# Mutating a nanobody against a ribonuclease P protein

The target, the ribonuclease P protein component from Alphaproteobacteria: MINKIRLRKDFINIQNNGNKNVCSSFIIQSYKNNSHNQPSRFGFTASKKVGGAVVRNKAKRRMRELVYSLKDRFKEFGYDYVLIARKNIVDKKFEDLKKDLNNTLKKMFP

The starting binder, a 112-residue nanobody: EVQLVESGGGLVQAGGSLRLSCVASGIPLSRLVVAWYRQPPGNERDWVATIKKDRTGNADSVKGRFTVSRDNAKNTLYLQMNSLEPEDTATYYCWDSKKDIWGQGTLVTVSS

The target site took in Val67, Tyr68 and Lys71 in helical structure and Phe42 on a strand. The rest lay in loops: Met1, Ile2, Asn3, Arg6 and Leu7 at the N-terminus, His36 through Pro39, and Glu76 and Phe77. Residues are numbered sequentially along each chain, not by an antibody scheme.

Nothing was measured: all structures and effects on binding were computed. Each trial altered the working design, meaning the best sequence so far, and was compared with it. The starting nanobody could not be placed on the target with confidence.

## Trial 1: Val33Arg

When Val33Arg was put into CDR1, predicted affinity for the target fell. Neither sequence settled into a reliable binding position, so no contacts could explain the loss. The starting sequence remained the working design.

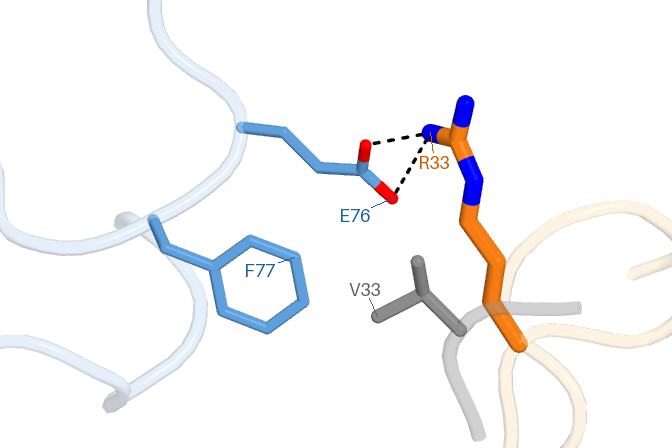
Val33Arg near target Glu76 and Phe77, with the old side chain in gray, the new one in orange and target residues in blue. Each close-up shows one of several predicted models, with close polar atoms joined by dashes; the text counts only contacts that most of the models share.

## Trial 2: Val33His

The sequence containing Val33His was predicted to bind more tightly, and it became the working design. A credible complex now emerged, in which His33 hydrogen-bonded to target Glu76 and rested against target Phe77. Histidine's compact, polar ring can serve an acidic and an aromatic neighbor at once, which may be why it suited a position where valine and the long, flexible arginine had not.

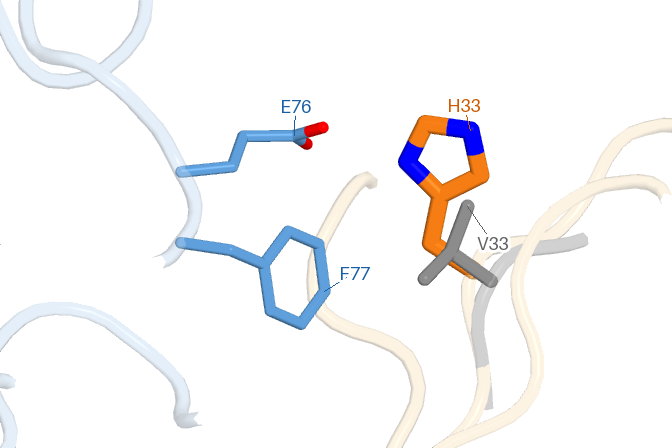
Val33His with target Glu76 and Phe77.

## Trial 3: Lys52Tyr

Lys52Tyr, in CDR2, was judged likely neutral for binding. Tyrosine lay against target Phe77 as lysine had, and the backbone of binder Arg55 gained a hydrogen bond to target Asn37. At this stage, either side chain apparently supplied enough nonpolar surface for the phenylalanine. Lys52 was retained.

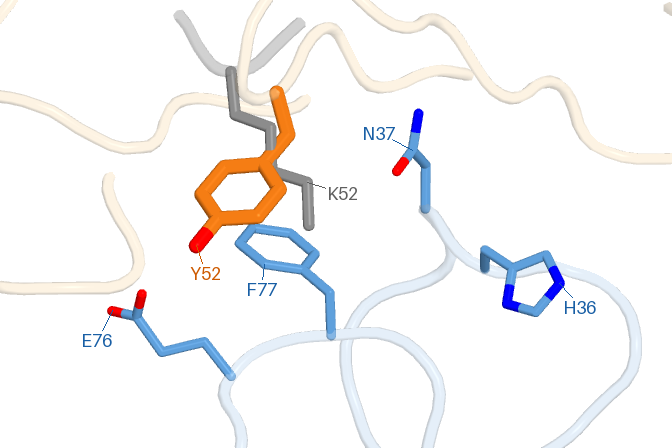
Lys52Tyr with target His36, Asn37, Glu76 and Phe77.

## Trial 4: Thr50Ile, Asn58Tyr and Trp95Tyr

With Thr50Ile and Asn58Tyr in CDR2 and Trp95Tyr in CDR3, recognition of the target was expected to deteriorate. The variant had no dependable placement and was dropped. In the working design, Thr50 hydrogen-bonded to the backbone of target Asn37 and lay against Asn37 and Phe77. Binder Trp95 rested on target Pro39, while Asn58 had no steady partner. Isoleucine cannot make threonine's side-chain hydrogen bond, but this trial could not separate the mutations.

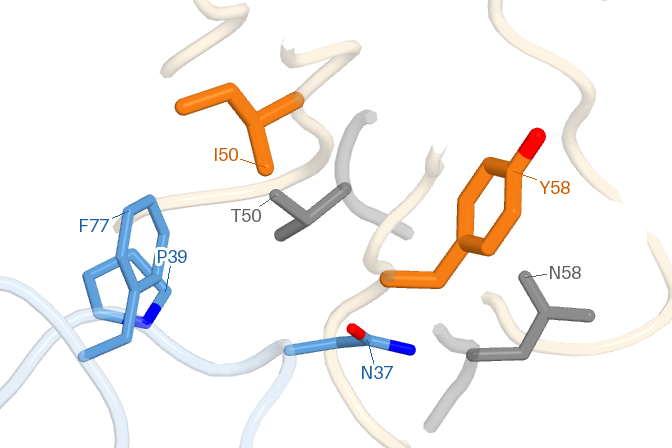
Thr50Ile and Asn58Tyr with target Asn37, Pro39 and Phe77.

## Trial 5: Thr50Ser, Lys52Tyr and Ser97Glu

For Thr50Ser, Lys52Tyr and Ser97Glu together, the prediction was that binding was sharply down. No reliable complex formed, and none of them was kept. Ser97, in CDR3, had hydrogen-bonded to target Glu76, so a glutamate there may have set like charges side by side. Serine at position 50 also lacked threonine's methyl group. Lys52Tyr had been tolerated alone, which cast more suspicion on the other two.

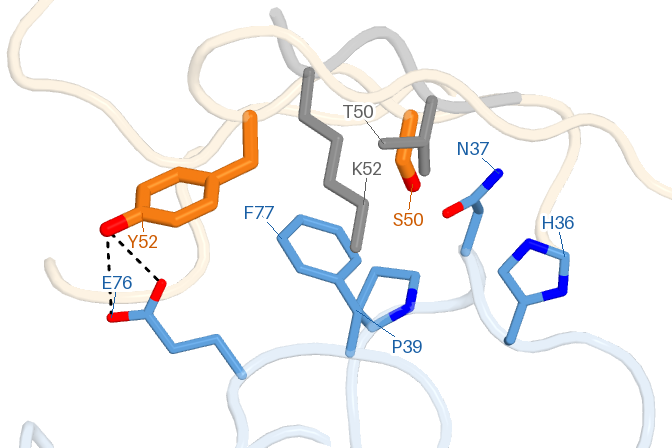
Thr50Ser and Lys52Tyr with target His36, Asn37, Pro39, Glu76 and Phe77.

## Trial 6: Ala35Trp, Lys52Gln and Lys98Arg

When Ala35Trp, Lys52Gln and Lys98Arg were put into the binder, predicted affinity fell steeply. The binding position became uncertain, and the set was discarded. Beforehand, binder Ala35 had just grazed target Pro39, Lys52 had lain against target Phe77, and Lys98 had brushed target Glu76. A tryptophan where alanine already reached the target could have caused crowding, though it was never tested alone.

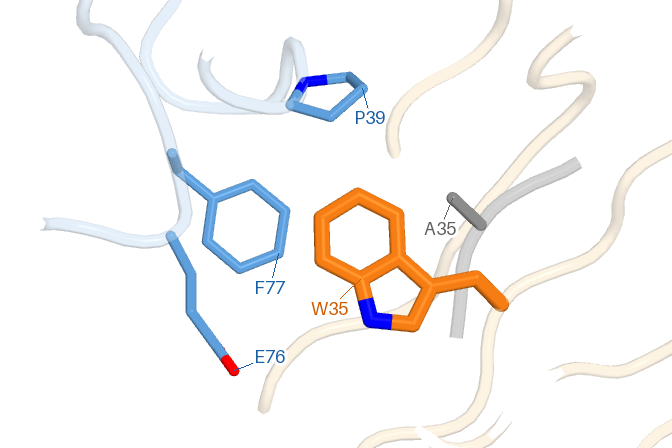
Ala35Trp with target Pro39, Glu76 and Phe77.

## Trial 7: Ser97Pro

The sequence containing Ser97Pro was predicted to bind more loosely, and it could not be positioned reliably. Proline has no hydroxyl or backbone NH with which to preserve the hydrogen bond to target Glu76, and its ring restricts the backbone. Either effect could have unsettled CDR3. Ser97 stayed.

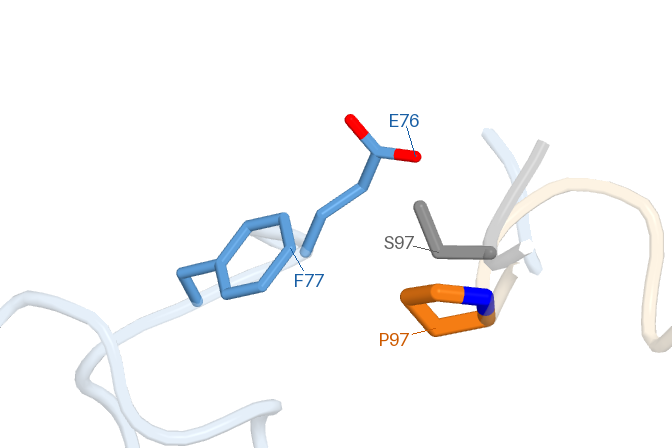
Ser97Pro with target Glu76 and Phe77.

## Trial 8: Lys98Tyr

Lys98Tyr was likely neutral for binding, according to the prediction. Both side chains made only glancing contact with target Glu76. Since an aromatic ring could replace the positive charge at no evident cost, this CDR3 position seemed peripheral. The working design kept lysine.

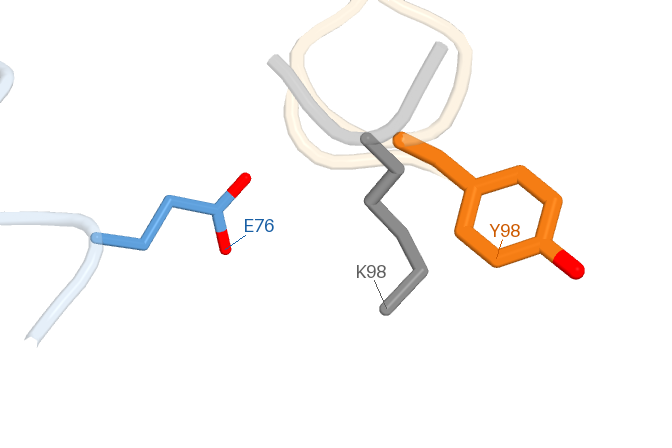
Lys98Tyr with target Glu76.

## Trial 9: Leu32Ser, Asn58Tyr and Asp100Trp

With Leu32Ser, Asn58Tyr and Asp100Trp, recognition of the target was expected to improve greatly, and all three entered the working design. Binder positions 32 and 58 had no steady target contact before or after. In CDR3, Asp100 had formed a salt bridge with target Lys71 and a hydrogen bond to the backbone of target Met1. Trp100 gave up the salt bridge, bonded to Met1 backbone to backbone, and nestled against target Ile2, Phe42, Val67, Tyr68 and Lys71.

Elsewhere, binder Lys52 gained hydrogen bonds to target Asn37 and the His36 backbone, and binder Lys98 settled against target Glu76. The backbone of binder Thr56 lost its bond to Asn37. Covering a largely hydrophobic patch with an indole ring was the most plausible source of the gain, but no variant isolated it.

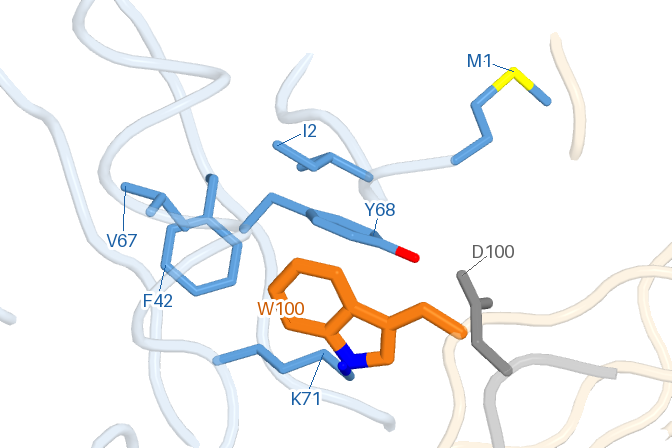
Asp100Trp with target Met1, Ile2, Phe42, Val67, Tyr68 and Lys71.

## Trial 10: Ser97Phe

The prediction for Ser97Phe put binding far down. Phenylalanine reached target Pro39, Glu76 and Phe77 but lacked serine's hydrogen bond to Glu76. Binder His33 and Lys98 also stopped packing against Glu76, and binder Trp95 came off Pro39. A new salt bridge from binder Asp46 to target Arg6 did not compensate. The ring probably displaced its neighbors, and the mutation was rejected.

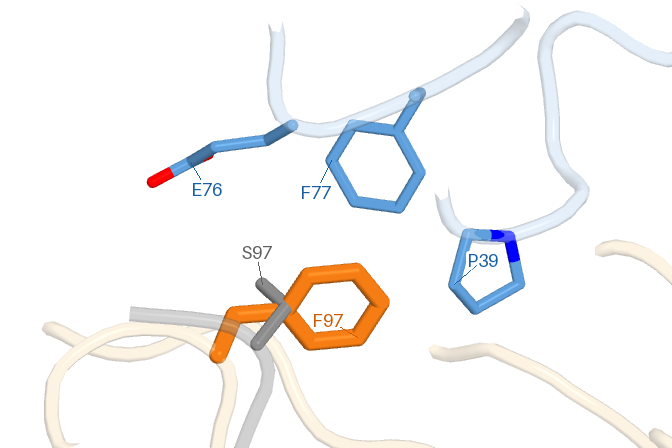
Ser97Phe with target Pro39, Glu76 and Phe77.

## Trial 11: Lys52Phe

When Lys52Phe was introduced, predicted affinity fell heavily. Lysine's hydrogen bonds to target His36 and Asn37 vanished, and the new ring only skimmed target Phe77. Binder Ser97 also lost hold of target Glu76, and binder Trp102 lost its hydrogen bond to the target Met1 backbone. Tyrosine had been tolerated here before Lys52 made its hydrogen bonds, suggesting that the lysine had become more important as the interface changed. It was kept.

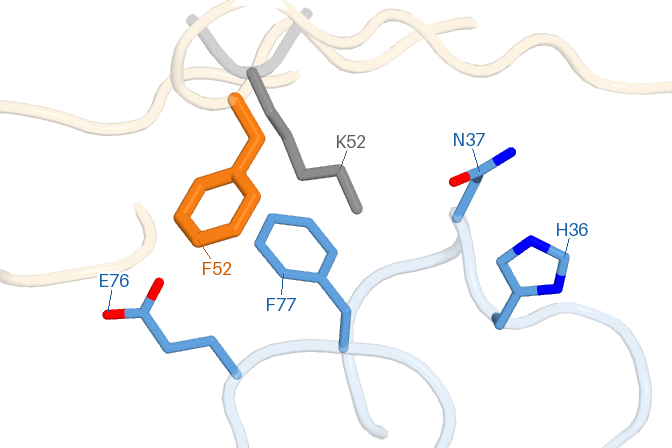
Lys52Phe with target His36, Asn37, Glu76 and Phe77.

## Trial 12: Lys52Tyr, Gly57Gln and Ser97Asn

The sequence containing Lys52Tyr, Gly57Gln and Ser97Asn was predicted to bind much more loosely and was set aside. Tyr52 now had no steady target contact, and Asn97 only brushed target Pro39 and Glu76, without serine's hydrogen bond. Gln57 packed against and hydrogen-bonded to target Asn37, which glycine had hardly reached, but binder Thr50 lost its bond to that residue's backbone.

Binder His33 also stopped packing against Glu76, while binder Glu44 met target Leu7 and the binder Lys98 backbone bonded to target Lys71. The new contacts apparently could not replace the old ones, although no single mutation could be blamed.

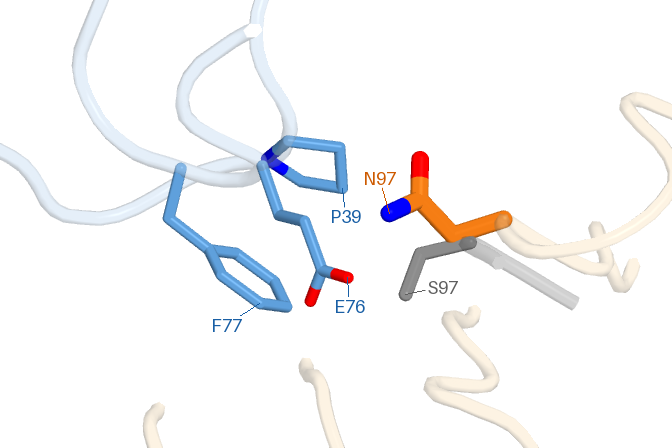
Ser97Asn with target Pro39, Glu76 and Phe77.

## Trial 13: Lys98Arg

Lys98Arg was predicted to be neutral for binding. Arginine formed a salt bridge with target Glu76, where lysine had simply lain against it. An exposed ion pair competes with water and may add little, a reading consistent with the earlier tolerance of tyrosine here. Lys98 remained.

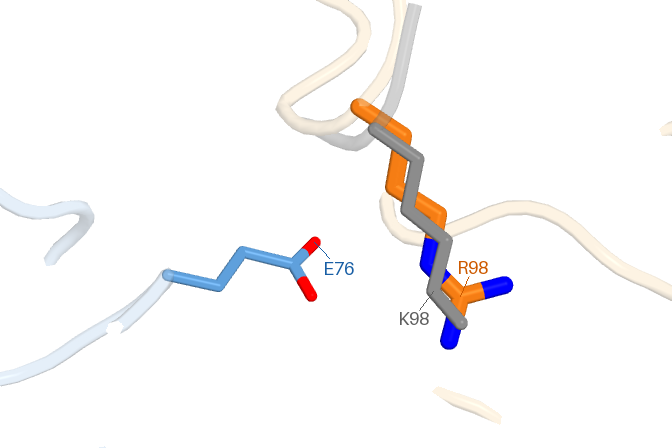
Lys98Arg with target Glu76.

## Trial 14: Thr50Asn

With Thr50Asn, recognition of the target was expected to deteriorate badly. Asparagine still touched target Phe77 but missed the hydrogen bond to the target Asn37 backbone. Binder Trp47 shifted from Asn37 to target His36, binder Lys52 lost its bond to the His36 backbone, and binder His33 no longer packed against target Glu76. Polarity alone was apparently insufficient without threonine's geometry, and Thr50 stayed.

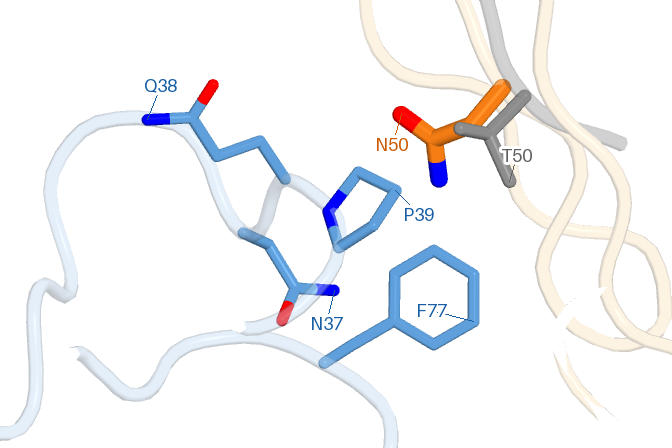
Thr50Asn with target Asn37, Gln38, Pro39 and Phe77.

## Trial 15: Thr50Ile

For Thr50Ile on its own, predicted binding was steeply down. Isoleucine lay against target Asn37, Pro39 and Phe77, yet the hydrogen bond to the Asn37 backbone was gone, and binder His33 and Lys98 drew away from target Glu76. Like asparagine, it was larger than threonine and failed to make that bond, suggesting a need for a small, well-placed hydroxyl. It was not carried forward.

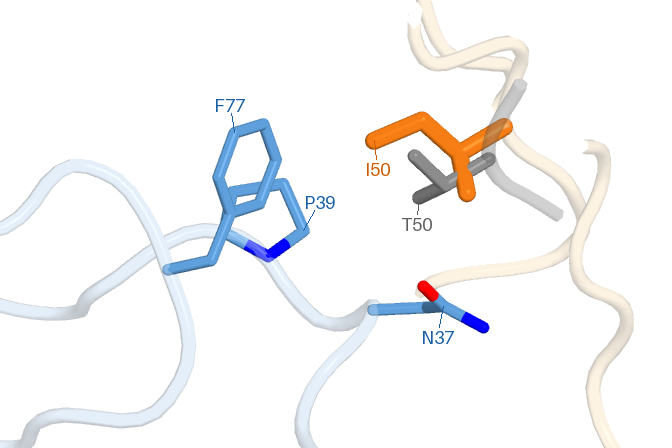
Thr50Ile with target Asn37, Pro39 and Phe77.

## Trial 16: Thr56Asn

When Thr56Asn was put into CDR2, predicted affinity held. Old and new side chains alike scarcely reached target Asn37, so the exchange of small polar residues probably had little to disturb. The working design was unchanged.

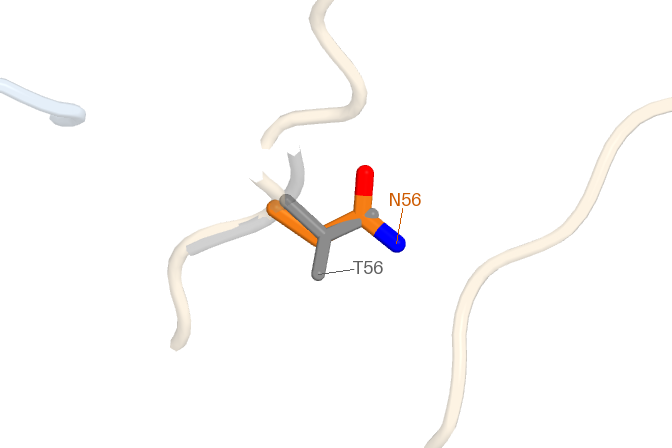
Thr56Asn, with no target residue close enough to be drawn.

## Trial 17: Trp95Phe

The sequence containing Trp95Phe was predicted to bind more tightly and became the working design. Phenylalanine kept the contact with target Pro39 and added one with target Asn3. Binder Ser97 now packed against target Pro39 and Phe77, and binder Trp102 against Asn3, although binder Trp47 left Pro39. The smaller ring may have let the surfaces fit more closely. Tyrosine had been tried here only alongside other mutations, so its own effect remained unknown.

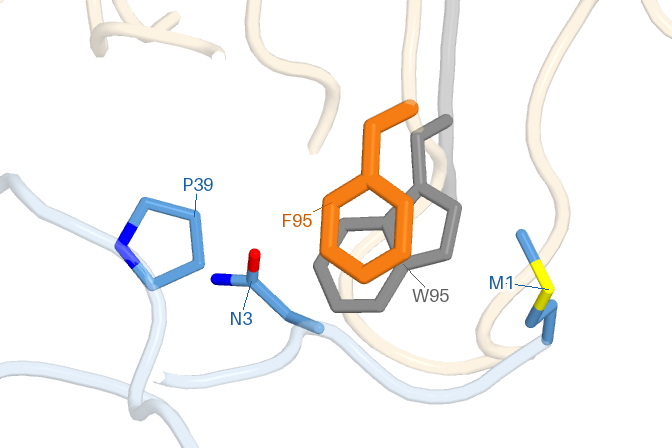
Trp95Phe with target Met1, Asn3 and Pro39.

## Trial 18: Phe95Ser, Trp100Leu and Ile101Tyr

Phe95Ser, Trp100Leu and Ile101Tyr together were predicted to be highly detrimental to binding. The variant had no trustworthy placement and was dropped. It removed both the ring on target Asn3 and Pro39 and the ring on the patch around target Phe42 and Tyr68, whereas binder Ile101 had made no steady contact. Lost aromatic packing was a reasonable explanation, but each mutation's share was unknown.

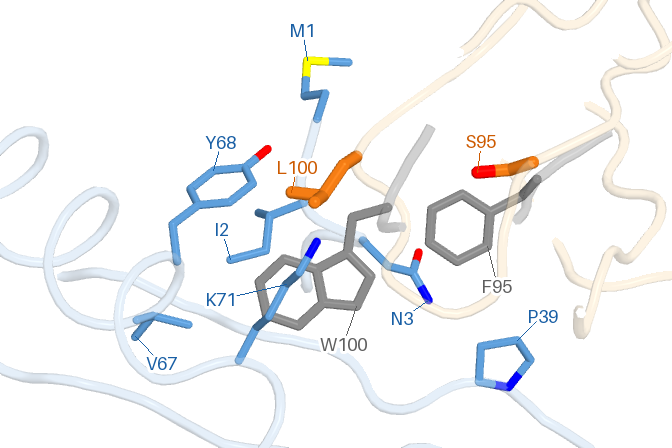
Trp100Leu and Phe95Ser, laid onto the earlier design's pose, with target Met1, Ile2, Asn3, Pro39, Val67, Tyr68 and Lys71.

## Trial 19: Ser97Tyr

With Ser97Tyr, recognition of the target was expected to deteriorate severely, and no convincing complex remained. Serine had fitted against target Pro39, Glu76 and Phe77 while hydrogen-bonding to Glu76. Tyrosine also has a hydroxyl, but at the far end of a ring that probably had no more room than phenylalanine's. Ser97 was retained.

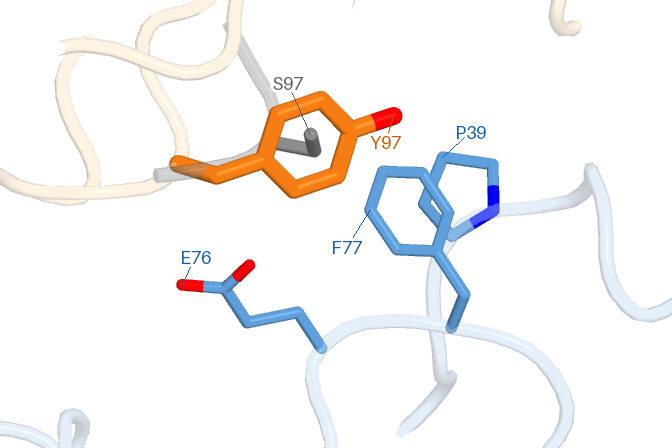
Ser97Tyr with target Pro39, Glu76 and Phe77.

## What the predictions favored

The best design overall came from trial 17 and carried Leu32Ser, Val33His, Asn58Tyr, Trp95Phe and Asp100Trp. It was predicted to bind far better than the starting nanobody, with a confidently modelled interface.

Its sequence: EVQLVESGGGLVQAGGSLRLSCVASGIPLSRSHVAWYRQPPGNERDWVATIKKDRTGYADSVKGRFTVSRDNAKNTLYLQMNSLEPEDTATYYCFDSKKWIWGQGTLVTVSS

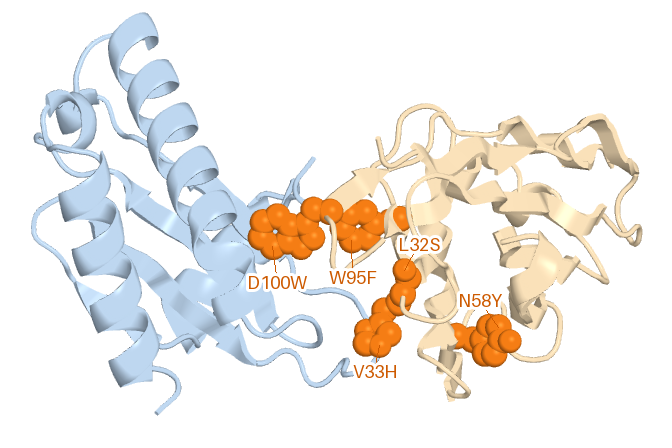
The whole final complex, with the target in pale blue, the binder in pale orange and side chains that differ from the start as orange spheres.

Around target Pro39, Glu76 and Phe77, the predictions favored compact side chains: binder His33 and Ser97 to hydrogen-bond with Glu76, and phenylalanine rather than tryptophan at binder position 95. Along target His36 and Asn37, they favored the hydroxyl of binder Thr50 and the long, amine-tipped Lys52. The hydrophobic patch around target Ile2, Phe42, Val67 and Tyr68 appeared to suit a large aromatic, Trp100, although that residue was only ever changed in combination.

The binder's framework contributed too, though it was not varied. Tyr37 hydrogen-bonded to target Asn3, Glu44 formed a salt bridge with target Arg6, Trp47 lay against target Asn37 and Gln38, and Trp102 held target Met1 and Asn3. Binder positions 56 and 98 tolerated the substitutions tried there alone, without predicted benefit.

The predictions argued against arginine at binder position 33, proline or aromatic rings at 97, asparagine or isoleucine at 50, and phenylalanine at 52 once lysine was hydrogen-bonded there. They favored covering the hydrophobic patch while keeping bulk away from the hydrogen bonds to target Asn37 and Glu76.